Engineer: How does an antibody hold a patch crowded with glutamates, mixed with basic side chains and offering little exposed hydrocarbon? The site is a short loop and the helices around it, on a methyltransferase from Thermococcaceae.

The target is: MKLVEEVKSLCKRLGEDNLVEAIDRFMLLNQGLEKTRGEHFAKAGIYGFLEGILTTLRIRHEDHKIEELLIRVKEAREKEEIFLRKARPPISE

The starting antibody Fv is: VH: QVQLQQSGAEVKKPGESLKISCKGSGYTFTDYALGWVRQMPGKGLEWMGIIRFDIGIIRYSPSFQGQVTISADKSISTAYMQWSSLKASDTAMYYCARYGYTTTRSGRRYYSANIDIWGQGTMVTVSS VL: DIQMTQSPSTLSASVGDRVTITCRASQSIGRFLAWYQQKPGKAPKLLIYQASNLQSGVPSRFSGSESGTEFTLTISSLQPDDFATYYCQQTLTGPYTFGQGTKLEIK

In silico complex, binder last:
């Protein structure tokens, strides 16, 4: 995912190697959720995690790429959540 | 009318304290980050620091850390820069500067690192 | 810190000339660069943000471009009102450093 790579790259540039490791660990765990809950659910989870990472960076650093990526991640998350609501099967009861 | 109105020129002696002000009008003061820029006589622009009202943080350029204090009184839409002990090398024009916002198609706003409004400047002269 | 190096320091040109001012960043800053115009005794004015976007109210004779870490401000047909000092500023990461300035003198 392009946004995952961009946020990892930002973390590396800002010297936040522990956050890069946290992203990598989350991605491994989230692969299991993709298979059980579907692609859009897994993506919404990834974007939520990236939003948390960017919010942490926002407190620690003065950097305009943090602000730009945070908006892009929020928008990407909303897109996945809208898709999940639209794809939800009707309740037949 | 969006304006940043700065306090008047100051003539001081080394060792004296000083607090200069920057009042914002015509906009919601706390919606925008506000910075300070120094220009020594005949020299270029130097970024001094920023106050981020959205996250409640003040940051300084390493060159000015510990040399000045940035603060604000949000109730009167006013930011300040303060020296505890002026030096002759503090002689300069000091600008306050508003950072704009970028609005996306979805209506989200993020602060822009570009200065869209400048104050008129405060000339500070420090001499024996 | 990211250093911004402008060239030339001073430029003399005639009305109608095409003028180019260059700013180079000491490391990659993407498109995070702004250009300002400052006239004597006045506060600076934003001309261009994000390397190439014209600020509202700025004449279309001003344009910006980038290649790698080199950024260019171009005035396509110089006017008498363009006599000023021009500054670039990297807008990626704090401290948001300025170039040293280019003084544009009209012949």
């Amino acid at each position: 995912m392009k946004l995952v790579e961009e946020v990892k790259s930002l973390c590396k540039r800002l010297g936040e190697d522990n956050l890069v490791e946290a992203i990598d660990r989350f991605m491994l765990l989230n692969q299991g959720l993709e298979k059980t809950r579907g692609e859009h659910f897994a993506k919404a989870g990834i974007y939520g995690f990236l939003e948390g990472i960017l919010t942490t960076l926002r407190i620690r650093h003065e950097d305009h790429k943090i602000e730009e990526l945070l908006i892009r991640v929020k928008e990407a998350r909303e897109k996945e959540e809208i898709f999940l609501r639209k794809a939800r099967p009707p309740i037949s009861e | 009318q969006v304006q940043l109105q700065q306090s008047g020129a100051e003539v001081k002696k080394p060792g004296e304290s000083l607090k200069i002000s920057c009042k914002g009008s015509g906009y919601t003061f706390t919606d925008y980050a506000l910075g300070w820029v120094r220009q020594m006589p005949g020299k270029g622009l130097e970024w001094m620091g920023i106050i981020r009202f959205d996250i409640g943080i003040i940051r300084y350029s390493p060159s000015f850390q510990g040399q000045v204090t940035i603060s604000a009184d949000k109730s009167i839409s006013t930011a300040y820069m303060q020296w505890s002990s002026l030096k002759a090398s503090d002689t300069a024009m000091y600008y306050c500067a508003r950072y704009g916002y970028t609005t996306t198609r979805s209506g989200r706003r993020y602060y822009s690192a570009n200065i869209d409004i400048w104050g008129q400047g405060t000339m500070v002269t420090v001499s024996s | 810190d990211i250093q911004m190096t402008q060239s030339p320091s001073t430029l003399s040109a005639s009305v109608g000339d095409r003028v180019t001012i260059t700013c180079r960043a000491s490391q990659s800053i993407g498109r995070f660069l702004a250009w300002y115009q400052q006239k004597p005794g006045k506060a600076p004015k934003l001309l261009i943000y994000q390397a190439s976007n014209l600020q509202s109210g700025v004449p279309s004779r001003f344009s910006g471009s980038e290649s790698g870490t080199e950024f260019t401000l171009t005035i396509s047909s110089l006017q008498p009102d363009d006599f000023a000092t021009y500054y670039c500023q990297q807008t990626l990461t704090g401290p948001y450093t300025f170039g040293q300035g280019t003084k544009l003198e009209i012949k």

Analyst: All structures and binding effects here are predictions from modelled interfaces, not measurements. H: and L: mark the antibody's heavy and light chains, target residues have no prefix, and numbering is sequential along each chain. Each step is compared with the parent sequence, the best design up to that point.

Engineer: What does H:T104G do in CDR-H3?

Analyst: Computed binding goes down sharply. The threonine rests against E75 and hydrogen-bonds to it, while glycine makes no lasting contact. Losing a hydroxyl partner for that carboxylate probably matters, though L:L92 also leaves R13.

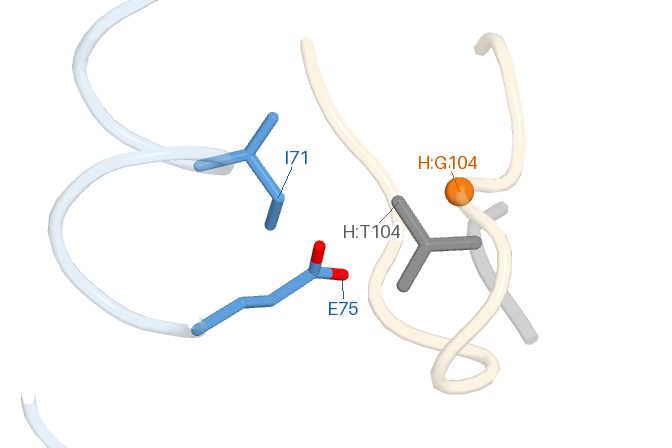
H:T104G near I71 and E75, with the old side chain gray, the new one orange and target residues blue. Here and below, any dashes link polar atoms that lie close in one sampled model; only those that persist from model to model count as bonds in the text.

Engineer: What about H:S106L/H:R109P/L:G30E?

Analyst: This design is predicted to bind more tightly and becomes the parent sequence. In CDR-L1, L:E30 forms a salt bridge to K65 that glycine cannot offer, despite lying near the like-charged E68. H:L106 trades a hydrogen bond to E75 for packing, and H:P109 only grazes I71, as the arginine does. The salt bridge is a plausible contributor, but no change is isolated.

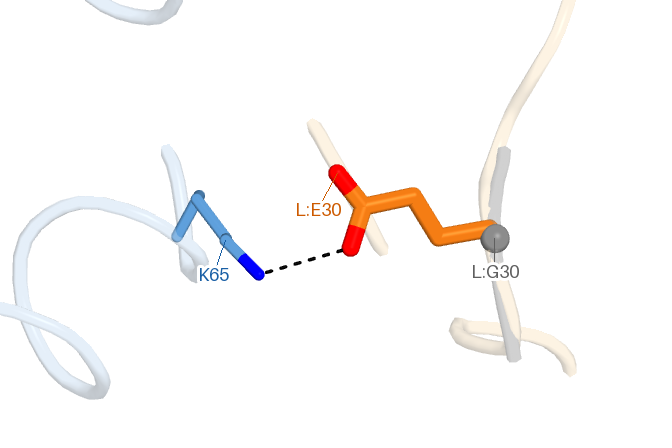
L:G30E beside target K65.

Engineer: How does H:R108S/L:F32L/L:L92P fare?

Analyst: It is predicted to destabilize the complex greatly. H:S108 hydrogen-bonds to E75 but gives up the arginine's salt bridge with E78. L:L32 keeps H64 and loses K65, while L:P92 keeps the backbone hydrogen bond to H64 and loses R13. Any of these losses could contribute.

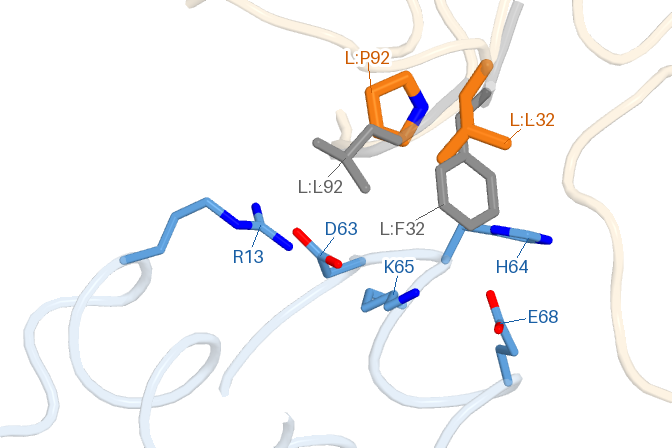
L:L92P and L:F32L with target R13, H64 and K65.

Engineer: And H:A113G, in CDR-H3?

Analyst: Computed binding goes up, so the change is carried forward. Alanine presses against H64 and makes a backbone hydrogen bond to it, whereas glycine hardly reaches it. The contacts don't explain the gain; extra room or backbone freedom might.

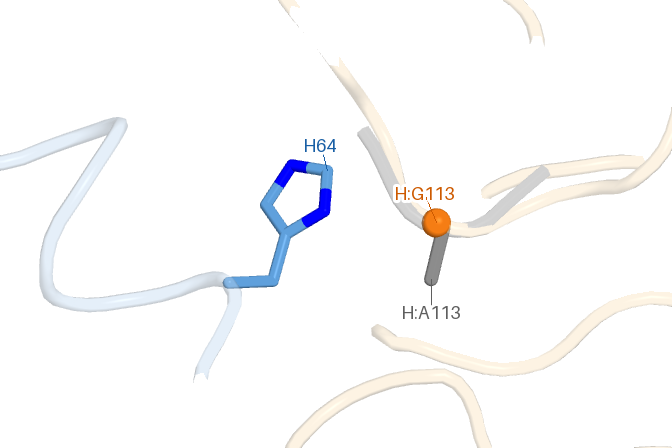
H:A113G beside target H64.

Engineer: What happens with H:R59A/H:Y110Q?

Analyst: The pair is predicted to be very harmful. In CDR-H2, H:R59 hydrogen-bonds to the backbone of R58 and I59, lies against H61 and forms a salt bridge with E62. Alanine merely brushes E62. H:Q110 retains the tyrosine's contact with I71 but not with E67. The arginine's network looks the greater loss, though the two effects aren't separated.

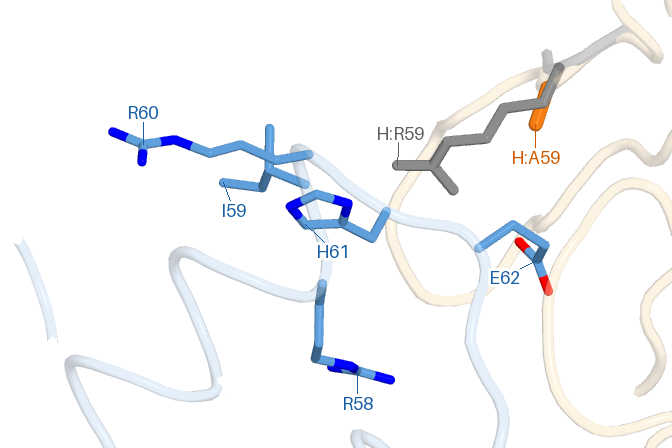
H:R59A along target residues R58 to E62.

Engineer: What comes of H:Y111G/L:T91S/L:L92K?

Analyst: Predicted binding is far weaker. In the parent sequence, H:Y111 leans on E67, L:T91 skims H64, and L:L92 meets R13 and bonds to the H64 backbone. The variant has no reliable modelled placement, so its contacts are unknown. Lysine near R13 could be repelled, but that is conjecture.

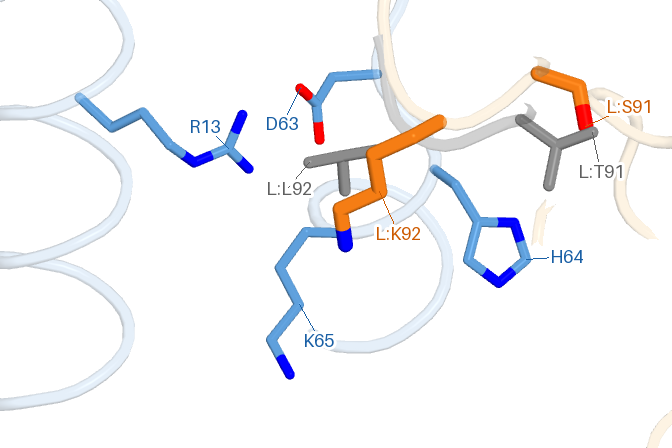
L:L92K and L:T91S with target R13, D63, H64 and K65.

Engineer: How about H:I55V/H:Y110W?

Analyst: Together they are predicted to be harmless, without a gain, and the parent sequence stays. Tryptophan covers E67 and I71 as tyrosine does and adds E68. The shorter H:V55 keeps R58 but drops I59, and L:R31 loses a salt bridge with E68. Gains and losses may cancel.

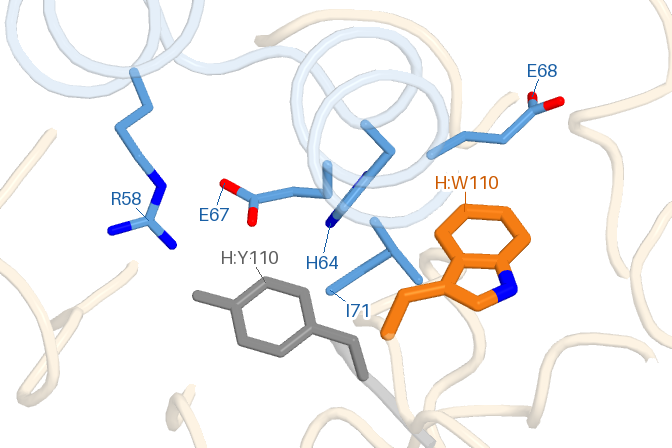
H:Y110W with target E67, E68 and I71.

Engineer: What is the effect of H:L106E/H:Y110D/L:E30Q?

Analyst: Computed binding falls steeply. H:E106 loses the leucine's contact with E75, and H:D110 loses the ring's contacts with E67 and I71. L:Q30 replaces the K65 salt bridge with a hydrogen bond. The glutamate-rich helix probably repels the new carboxylates in CDR-H3.

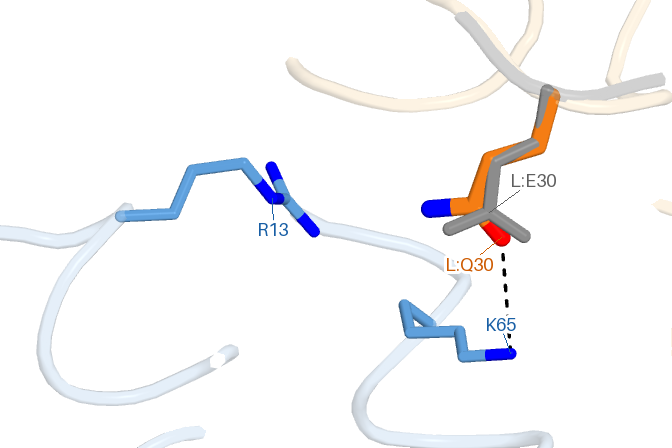
L:E30Q with target R13 and K65.

Engineer: And H:I57V/H:Y110T/H:Y111K?

Analyst: That design is predicted to bind more weakly. H:V57 no longer reaches I59, and H:T110 only grazes E68 and I71 in place of the tyrosine's packing. H:K111 still lies against E67 but brings positive charge near R58. Both reduced packing and repulsion may count.

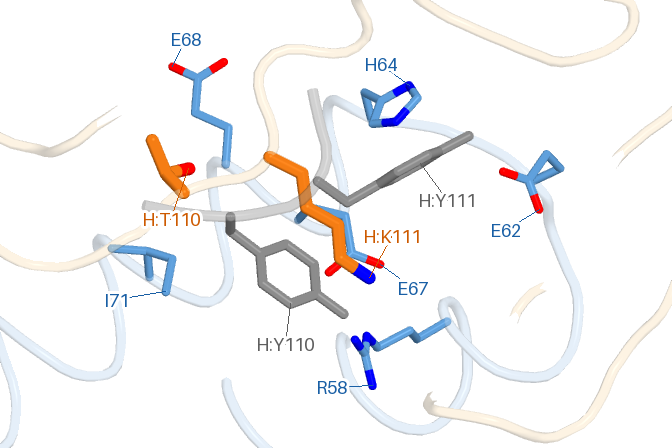
H:Y110T and H:Y111K with target R58, E67, E68 and I71.

Engineer: What does L:G94Y do in CDR-L3?

Analyst: It is predicted to destabilize the complex severely. The glycine makes a backbone-to-backbone hydrogen bond with E62, and with tyrosine no dependable bound arrangement emerges. So close an approach may leave no space for a ring, or may need a backbone shape that favors glycine.

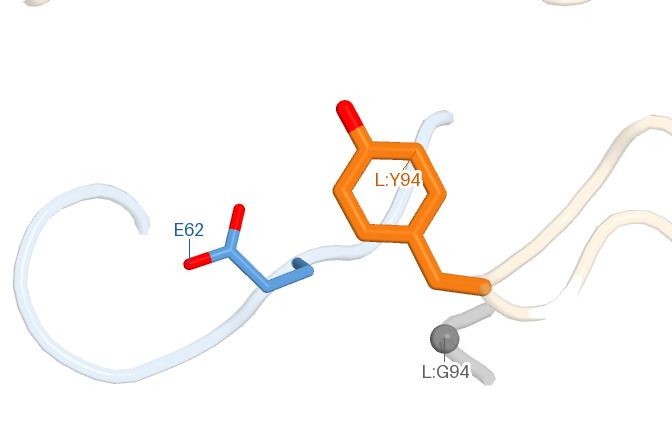
L:G94Y beside target E62.

Engineer: And H:G56S, in CDR-H2?

Analyst: Computed binding is essentially unchanged, and the parent sequence keeps its glycine. Neither residue has a persistent contact with the target, so the added hydroxyl seems to find no partner there.

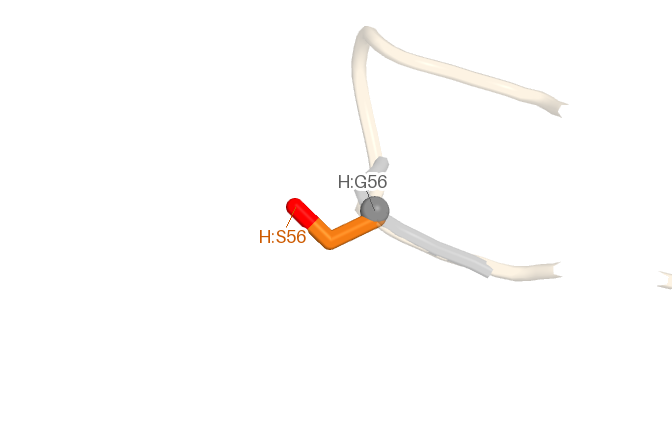
H:G56S, with no target residue near enough to draw.

Engineer: Where does H:T102A/H:Y111I/L:L92F lead?

Analyst: To a large drop in computed binding. Neither residue at H:102 engages the target, and L:F92 preserves the leucine's contacts with R13 and H64. H:I111 loses E67, however, and CDR-H2 loses packing against I59 and E62, even as H:Y110 gains H64. The tyrosine at H:111 may help seat neighboring loops, but it is never changed alone.

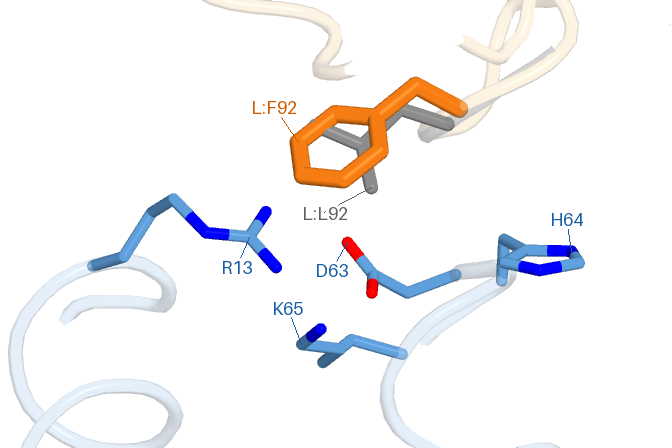
L:L92F with target R13, D63, H64 and K65.

Engineer: What about H:D54N/H:S112V/L:Y96D?

Analyst: The set is predicted to be harmless, no more than that, and isn't kept. The H:D54 salt bridge to R58, the H:S112 backbone hydrogen bond to H64 and the L:Y96 hydrogen bond to E62 all disappear. New contacts may compensate: H:R52 bonds to H64, L:F32 meets E68, and L:T93 settles against D63.

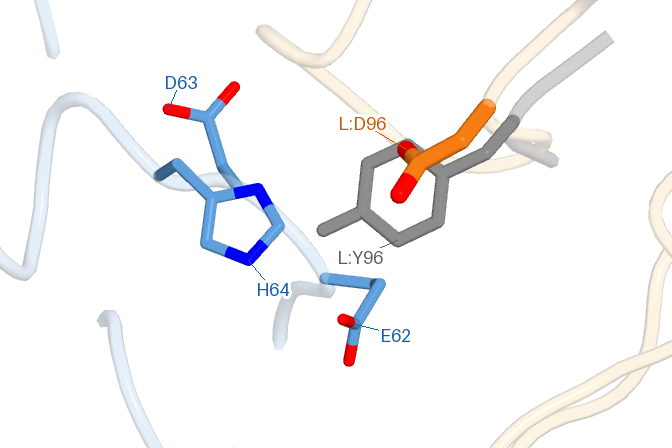
L:Y96D with target E62, D63 and H64.

Engineer: How does H:I50N/L:F32T turn out?

Analyst: Computed binding goes down. H:N50 hydrogen-bonds to E62 where isoleucine packs, and L:T32 holds H64 without the ring's reach to K65. The salt bridges from H:R52 to E62 and from L:R31 to E68 also vanish. The new hydrogen bond apparently cannot repay those losses.

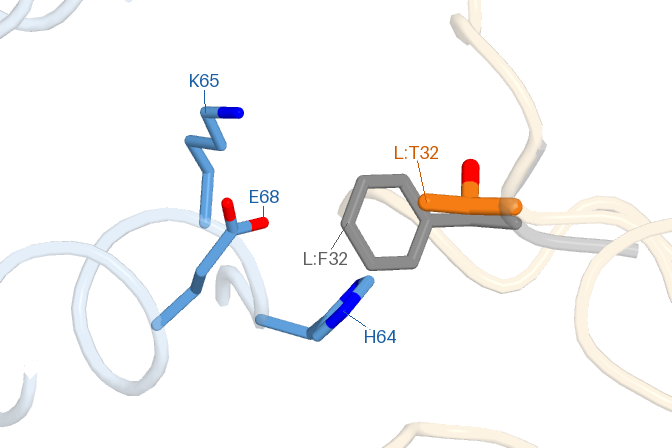
L:F32T with target H64, K65 and E68.

Engineer: What happens with H:T104S/L:Y96L?

Analyst: The pair is predicted to stabilize the complex and joins the parent sequence. By this stage H:T104 has no lasting target contact, and serine restores the hydrogen bond to E75. L:L96 gives up the tyrosine's hold on E62 and sits against H64. Meanwhile H:R52 adds packing against E62 and H:R59 bonds to the R60 backbone, although L:T93 loses its bond to the E62 backbone. Either change, or both, could supply the gain.

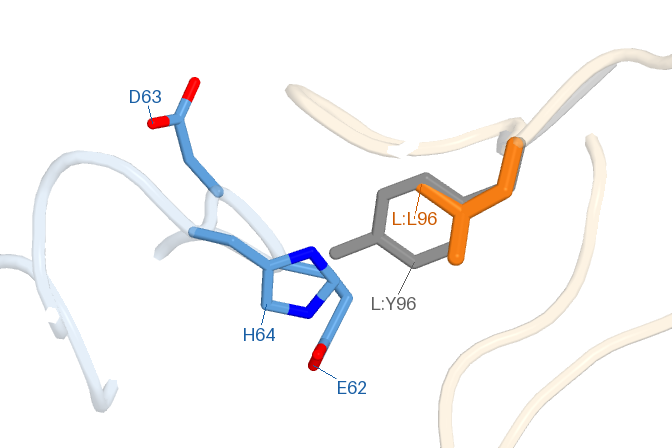
L:Y96L with target E62, D63 and H64.

Engineer: And H:G113F?

Analyst: The change is predicted to be harmful. Glycine scarcely touches H64, whereas phenylalanine lies against D63, H64 and E67. Yet H:R52 loses its packing against E62, and H:I55 leaves I59. Since glycine also outperforms alanine here, bulk probably disturbs the surrounding fit, even when it adds contacts.

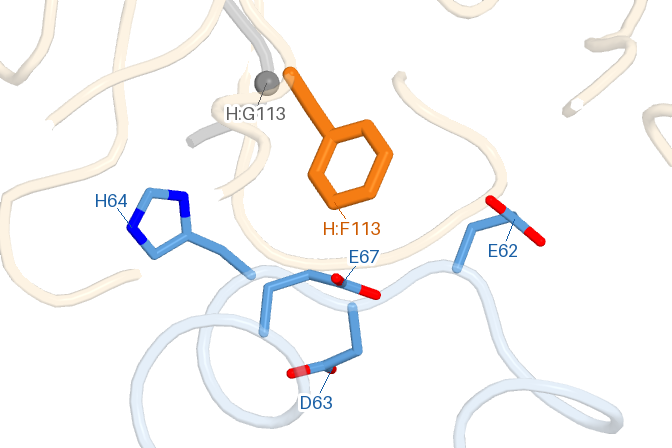
H:G113F with target E62, D63, H64 and E67.

Engineer: Which design is best overall?

Analyst: The one carrying H:T104S/H:S106L/H:R109P/H:A113G/L:G30E/L:Y96L. It is predicted to bind far more tightly than the start, and its interface is modelled with confidence.

Its sequence is: VH: QVQLQQSGAEVKKPGESLKISCKGSGYTFTDYALGWVRQMPGKGLEWMGIIRFDIGIIRYSPSFQGQVTISADKSISTAYMQWSSLKASDTAMYYCARYGYTTSRLGRPYYSGNIDIWGQGTMVTVSS VL: DIQMTQSPSTLSASVGDRVTITCRASQSIERFLAWYQQKPGKAPKLLIYQASNLQSGVPSRFSGSESGTEFTLTISSLQPDDFATYYCQQTLTGPLTFGQGTKLEIK

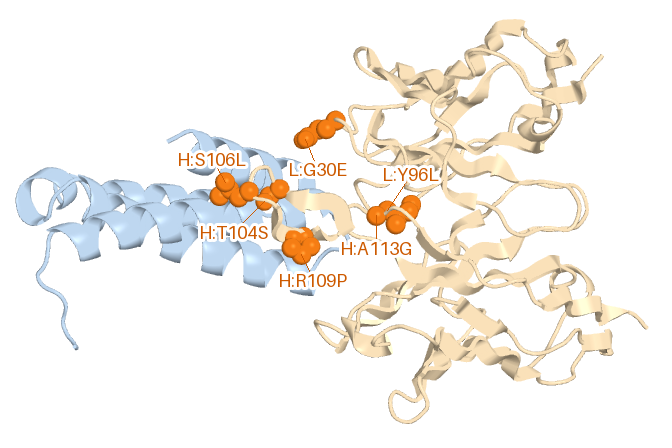
The final complex, with the target pale blue, the binder pale orange and side chains that differ from the start as orange spheres.

Engineer: So what does this target want from a binder?

Analyst: The predictions favor a grip centered on E62 and H64. Arginines at H:52 and H:59 pair with E62, and H:R59 also holds the adjacent backbone. L:L92 and L:G94 supply backbone hydrogen bonds, while the hydrophobic L:F32 and L:L96 sit against H64, with glycine preferred at H:113.

Along the helix, they favor an acid at L:30 for K65, an aromatic ring at H:110 over E67 and I71, tyrosine retained at H:111, a small hydroxyl at H:104 and leucine at H:106 for E75, and arginine at H:108 for E78. Many of these preferences rest on combined changes. The predictions argue against bulk at L:94 or H:113, against acids in CDR-H3 facing the glutamates, and against trimming the arginines or the rings at L:32, H:110 and H:111.